Fitting a nanobody to kinesin light chain

The surface this nanobody covers on kinesin light chain from leotiomyceta is mostly helical, with leucine, valine and methionine side chains set among glutamates and lysines.

Target: MANLASTYWNQGRWDDAEKLEVQVLETRKTKLGSDHPDTLTSMHNLAFTLQSQARHVEAHTLMEKWFQSRQQVLGKQHPYTQSSFDTLNGWRAEYSCNGCIVS

Starting nanobody: QVQLQESGGGLVQPGGSLRLSCAASGRTSGTLGTSWFRQAPGKEREFVAVAFWRYGLTFYADSVQGRFTVSRDDAKNTVYLQMNSLKPEDTAVYYCAISIEDEDGEFTDYWGQGTQVTVSS

Structure prediction before any mutation:
Amino acid sequence: MANLASTYWNQGRWDDAEKLEVQVLETRKTKLGSDHPDTLTSMHNLAFTLQSQARHVEAHTLMEKWFQSRQQVLGKQHPYTQSSFDTLNGWRAEYSCNGCIVS
Amino acid sequence: QVQLQESGGGLVQPGGSLRLSCAASGRTSGTLGTSWFRQAPGKEREFVAVAFWRYGLTFYADSVQGRFTVSRDDAKNTVYLQMNSLKPEDTAVYYCAISIEDEDGEFTDYWGQGTQVTVSS
């Protein structure tokens, strides 16, 4: 299921990828918990699919949760926490420039 | 066009509860999820919750997990944030946001204007 979702994603079939990624994420969250590394991988993958669909608010919110959980699991000093923070900041900068529709 | 209106903010004592509403007007078919954010004075905006309604999935910031609950009332096109056991640290302007799919499959993000929540004795 996850491999097929990755194939769809690489083909630009975001809707098909989303459907599979959500099933994987739901299963992993239920069986493994929200902070499990495999669940976090599924969150990350879904966030990129949502971003590719231009669902920026949903994608951003999910990436914020993803980063919060990685920091909690790995600690602030872990190299993966630092690389995750860089990824999140890139998204924050891009979105704050383009998508602030307050009125 | 879709417009979002938050309401339910106000002044409350520590330990109190508030229920924020996010009412959508206009065309709302195609709404797949709802996000809540907050921004305290002098701080960066932080996420509070995200709900993916079609999938029954919700995620919360660690700081509010167990105290805040997202729900919806489809008949009223309204999403709620139930906020219990409020702390001074929860003081912020709260925003809701949704993404809506049009007939061509394109999504557009919509944000509300925000509602002030103040937790102080």

All structures and outcomes here are computed, and none has been confirmed by experiment. Numbering is sequential along each chain, and residues belong to the binder unless marked as the target's. Each round mutates the incumbent, the best design so far.

1. In CDR1, S35 hydrogen-bonds to target T61, while F52 in CDR2 rests on target L50, E58 and L62. Is S35R+F52L predicted to hold the target more firmly than the starting design? No, far less firmly, and both mutations are dropped. No reliable binding arrangement emerges. Arginine may crowd the interface, or leucine may underfill the ring's place.

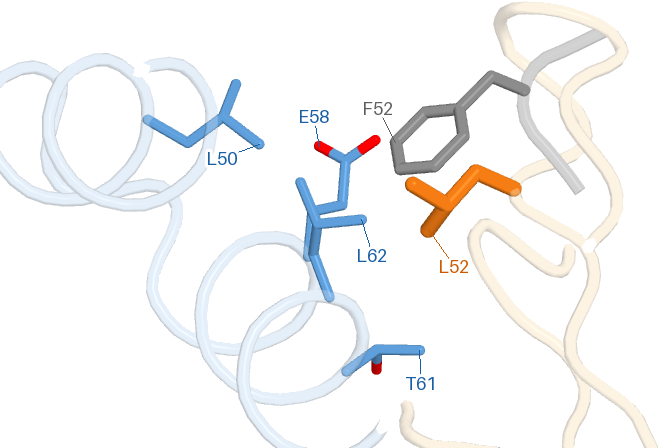
F52L near target L50, E58 and L62, with the old side chain gray, the new one orange and target residues blue. Throughout, dashed lines are the polar contacts of just the one model drawn; the discussion ignores those that don't recur across predictions.

2. R54 in CDR2 forms a salt bridge with target E18, and S99 in CDR3 grazes target R55, V57 and E58. What happens to predicted affinity with R54P+S99W? It falls sharply, so the incumbent stays. The new contacts are uncertain, but proline cannot keep the salt bridge, and tryptophan may be too bulky.

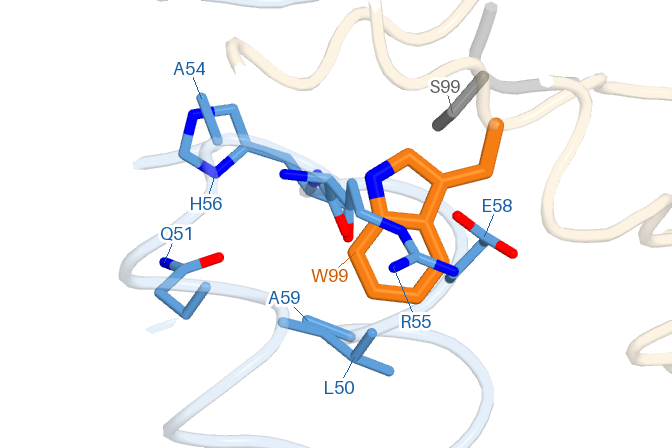
S99W overlaid on the incumbent's pose, near target R55, H56 and E58.

3. F59 in CDR2 nestles among target L25, K29, M43, L62 and K65. True or false: F59W+S99W, which also enlarges the lightly engaged S99, is predicted to outperform the incumbent? False, it underperforms and is discarded. W59 keeps the same partners, W99 meets target V57 and hydrogen-bonds to target E58, and Y55 gains a hydrogen bond to target R55. However, L32, F52 and A97 lose target R55, L50 and V57 respectively, suggesting that the larger rings disturb packing elsewhere.

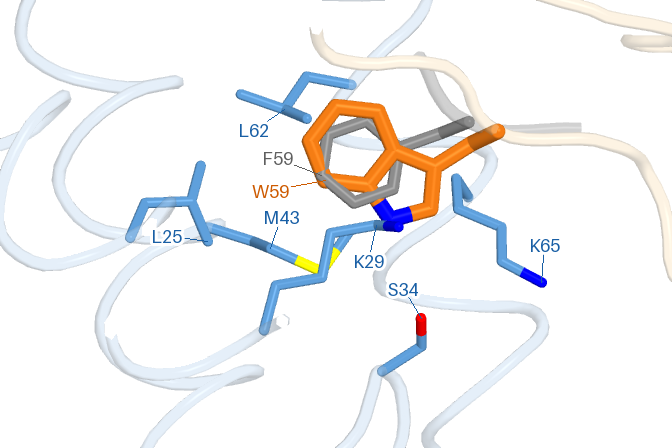
F59W among target L25, K29, M43, L62 and K65.

4. D109 in CDR3 touches target V57 and hydrogen-bonds to its backbone, while R54 pairs with target E18. Would R54Y+D109R outcompete the incumbent? No, it is predicted to lose badly. Its placement is unreliable, though losing the salt bridge or bringing positive charge toward target R55 could be responsible.

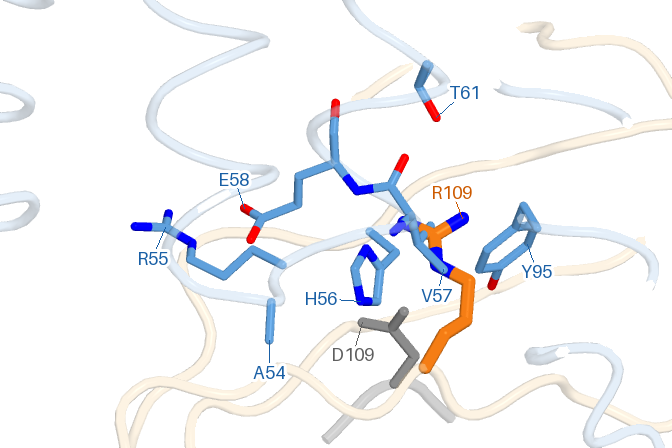
D109R overlaid on the incumbent's pose, near target R55, H56 and V57.

5. The backbone of G33 in CDR1 hydrogen-bonds to target E58, which F52 also touches. Does G33N+F52Y give a firmer modelled grip? No, a much weaker one, and the incumbent remains. With no dependable structure, one can only suspect that asparagine lacks room or that tyrosine's hydroxyl suits the target's leucines poorly.

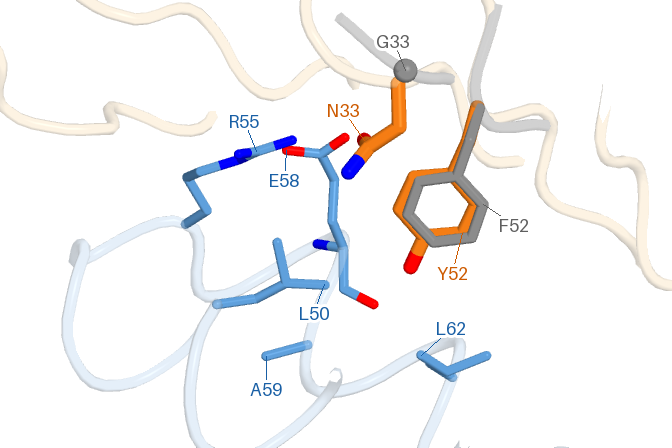
G33N+F52Y overlaid on the incumbent's pose, near target L50, E58 and L62.

6. F107 in CDR3 leans on target R55, and F59 fills the patch around target M43. How does predicted affinity respond to F59Y+F107Q? It falls, and neither mutation is kept. The binding geometry is unclear, but a hydroxyl at position 59 may be costly to bury in that largely nonpolar patch.

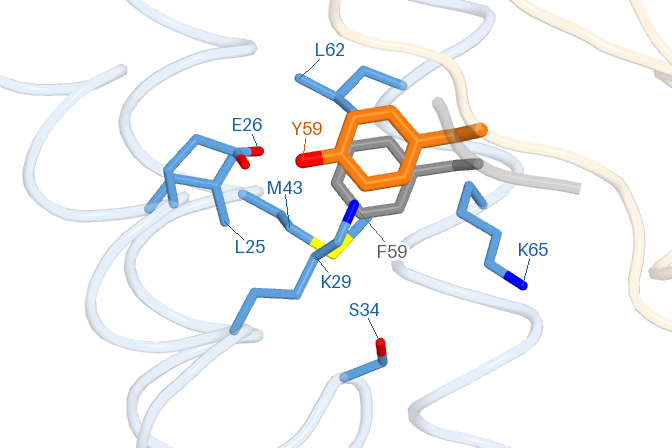
F59Y beside target L25, K29, M43 and L62.

7. G33 bonds to target E58 through its backbone, and S99 brushes the same residue. True or false: G33A+S99E should beat the incumbent? False, predicted binding is far weaker. No trustworthy complex results. The added glutamate might repel target E58, or even a methyl group might crowd position 33.

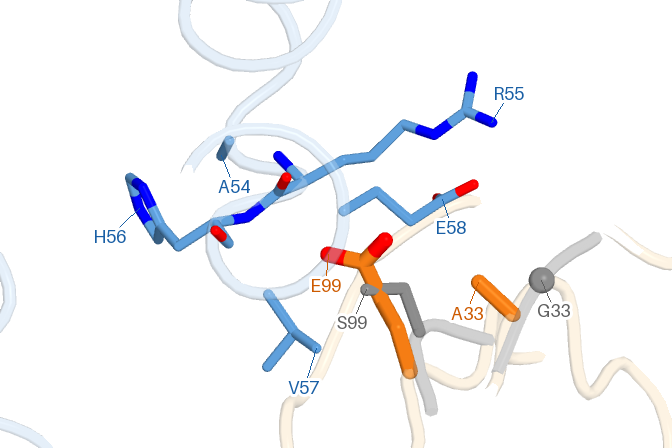
G33A+S99E near target R55, V57 and E58.

8. S35 sits against target T61, and F107 against target R55. Would S35W+F107Y win the target from the incumbent? No, it is expected to lose by a wide margin. Its contacts cannot be assigned with confidence, though tryptophan plausibly overfills the space that serine occupies.

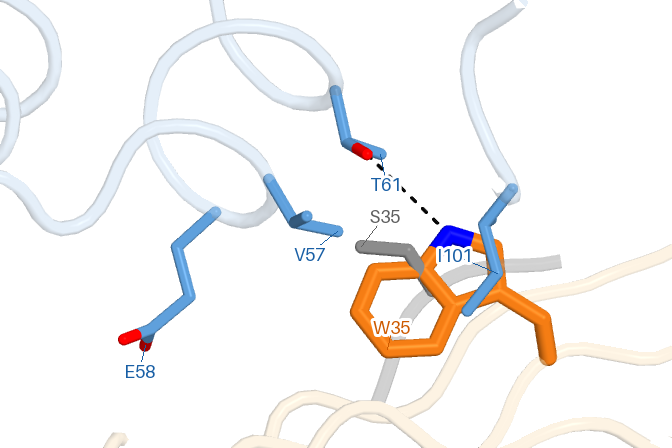
S35W beside target V57, E58 and T61.

9. F59 reaches from target L25 to target K65, and D109 bonds to the backbone of target V57. Is F59L+D109E predicted to bind more firmly? No, less firmly, so the incumbent stands. E109 touches target H56 and V57 and hydrogen-bonds to both backbones, but L59 retains only target K29. L32 also loses target R55, and F52 loses target L62. The lost packing probably outweighs the added bond.

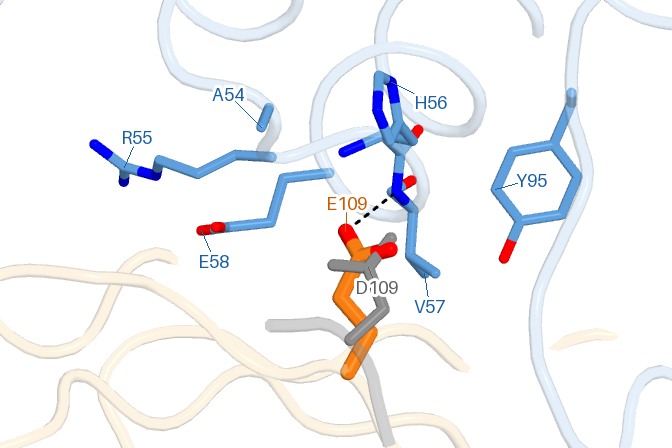
D109E beside target H56, V57 and E58.

10. Y55 in CDR2 hydrogen-bonds to target E18 and covers target V22, while F107 meets target R55. What does Y55L+F107R do to computed affinity? It drops steeply, and the pair is set aside. The interface is uncertain, although repulsion between R107 and target R55 is one possible cause.

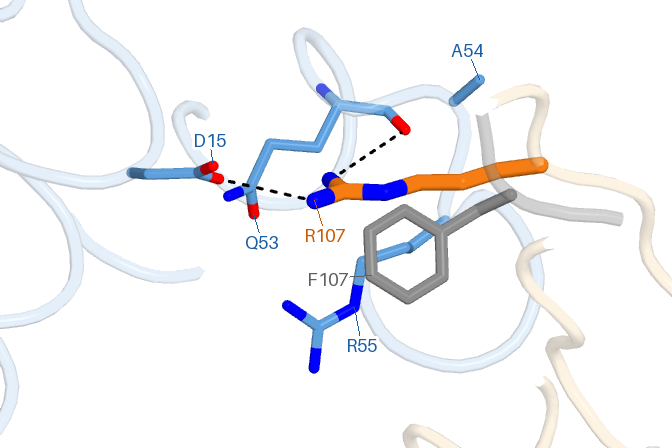
F107R near target D15, Q53 and R55.

11. A97 in CDR3 contacts target V57, and F52 lies over target L50, E58 and L62. True or false: F52I+A97D is predicted to surpass the incumbent? False, it falls far short, with no convincing fit. Burying aspartate against valine is likely unfavorable, and branched isoleucine may replace a flat ring poorly.

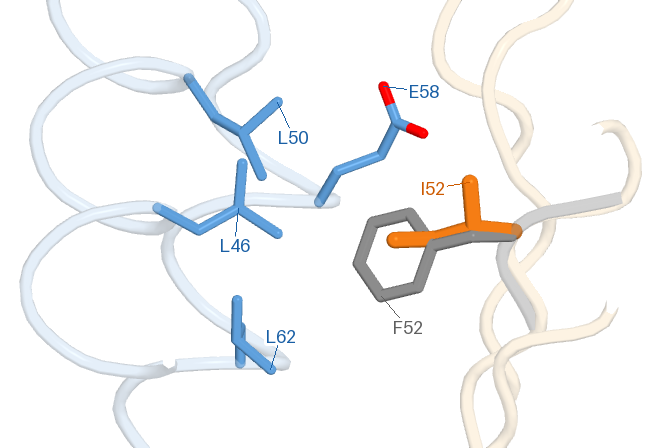
F52I overlaid on the incumbent's pose, near target L46, L50, E58 and L62.

12. S35 and Y55 hydrogen-bond to target T61 and E18 respectively. Would S35D+Y55H outcompete the incumbent? No, the prediction puts it far behind. The complex is too uncertain to show why, but a charge at position 35 may be hard to bury, especially near target E58.

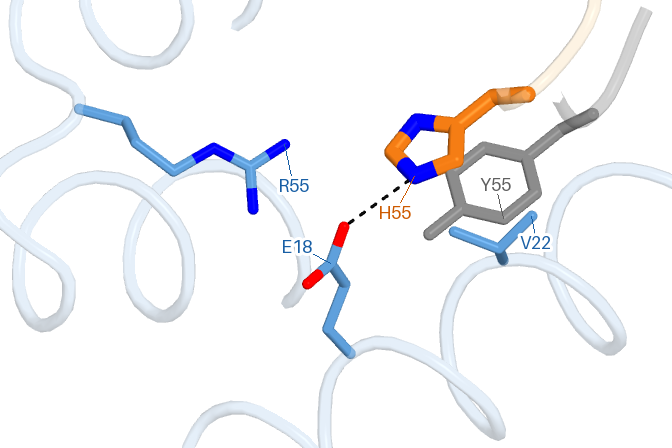
Y55H near target E18, V22 and R55.

13. L57 in CDR2 lies along target L25 and E26, and F59 shares target L25. Does L57I+F59V tighten modelled binding? No, it loosens it greatly, leaving the incumbent in place. No reliable contacts can be read, but valine is probably too short to span the patch that phenylalanine covers.

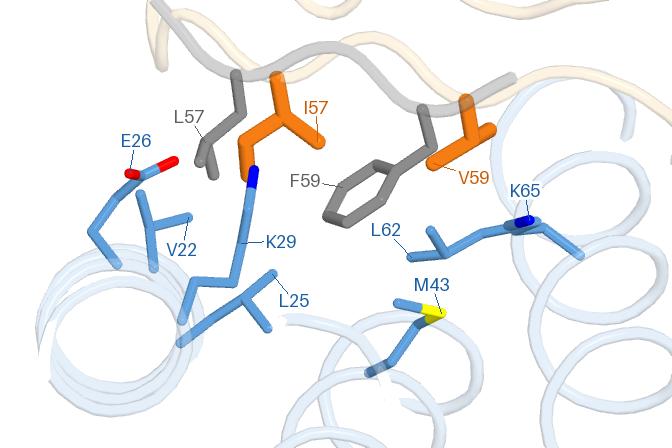
L57I+F59V near target L25, E26, K29 and M43.

14. L57 and F59 together cover the target's surface around L25, E26 and M43. Where does predicted affinity go with L57P+F59H? Far down, and neither mutation survives. The binder's position is unresolved. Proline may distort CDR2, while histidine offers a smaller, more polar ring to hydrophobic neighbors.

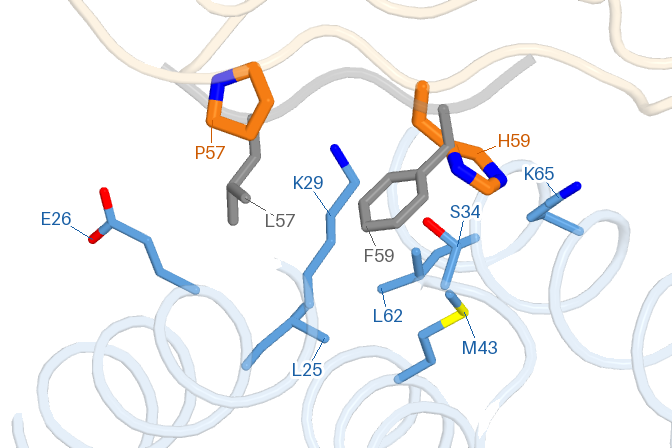
L57P+F59H overlaid on the incumbent's pose, near target L25, E26, M43 and L62.

15. Y55 engages target E18 and V22, and F107 rests on target R55. True or false: Y55A+F107Y is predicted to outperform the incumbent? True, and it becomes the new incumbent. A55 gives up the hydrogen bond but still touches target V22, while Y107 reaches target Q53 as well as R55. That bond appears dispensable, and tyrosine's longer reach may help, though neither mutation is tested alone.

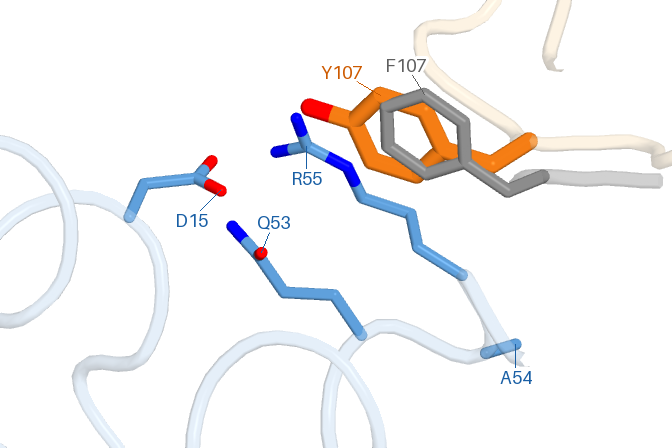
F107Y near target Q53, A54 and R55.

16. In this incumbent, S35 and S99 touch and hydrogen-bond to target T61 and E58 respectively. Would adding S35V+S99A make a stronger competitor for the target? Yes, it is predicted to win, and both mutations carry forward. V35 fits against target V57, E58 and T61, and A99 meets target R55. A55 gains target E26, while F52 loses target E58. Compact nonpolar packing seems to repay the lost hydrogen bonds.

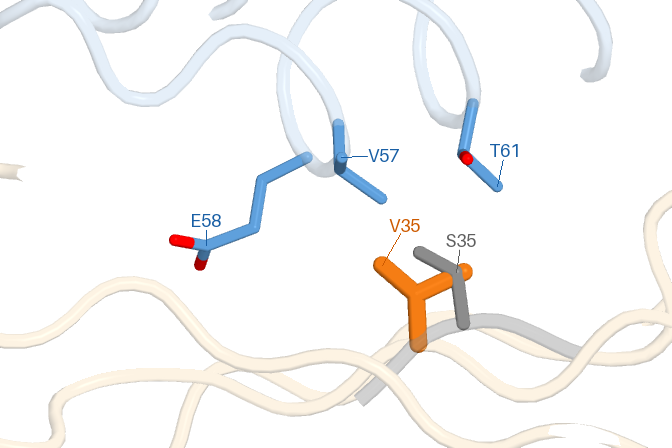
S35V beside target V57, E58 and T61.

17. A97 now only skims target V57, and Y107 lies against target R55. What happens to predicted affinity with A97V+Y107S? It rises, and the variant takes over. V97 sits more fully against target V57, and S107 still touches target R55. F52 regains target E58, although A55 loses target E26, A99 loses target R55, and D109 comes close to the like-charged target E58. Valine may fill a small gap, but its effect cannot be separated from serine's.

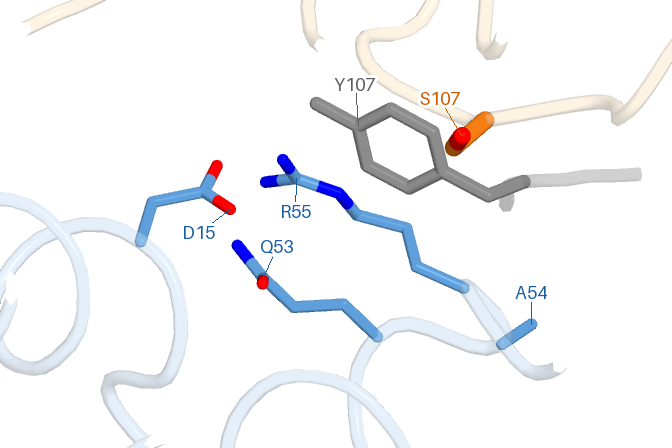
Y107S near target Q53, A54 and R55.

The best design overall carries S35V+Y55A+A97V+S99A+F107S. It is predicted to bind far better than the starting nanobody, and its interface is modelled with confidence.

Final nanobody: QVQLQESGGGLVQPGGSLRLSCAASGRTSGTLGTVWFRQAPGKEREFVAVAFWRAGLTFYADSVQGRFTVSRDDAKNTVYLQMNSLKPEDTAVYYCVIAIEDEDGESTDYWGQGTQVTVSS

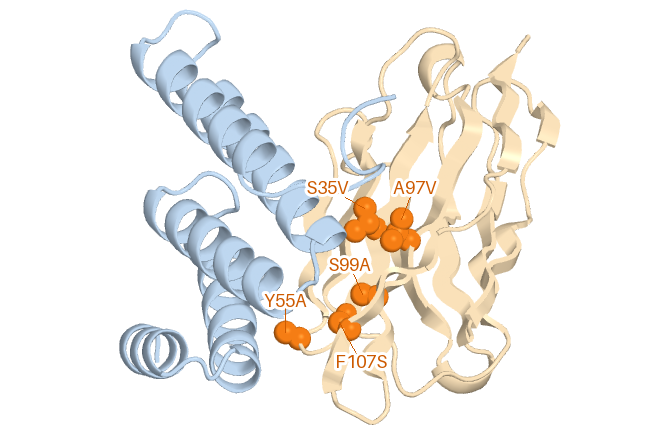
The final complex, with the target pale blue, the binder pale orange and side chains that differ from the start as orange spheres.

Against this target, the predictions favor a hydrophobic CDR2 surface, with F52 over target L46, L50 and L62, L57 along target L25, and F59 among target L25, K29, M43, L62 and K65. Every variant replacing either phenylalanine fares worse, though always alongside a second mutation. They also favor compact nonpolar side chains around target V57 and T61, where V35 and V97 join framework residues F37, F47 and W111.

Around that core, the best model keeps salt bridges from R54 to target E18 and from D62 to target K65, plus backbone hydrogen bonds from T58, Y60 and D62 to target K29, K65 and Q68 respectively. Small side chains suffice at positions 55, 99 and 107. The paired mutations argue for keeping G33 and for avoiding bulk or charge at 35 and 99, aspartate at 97, proline at 54 or 57, and arginine at 107 or 109.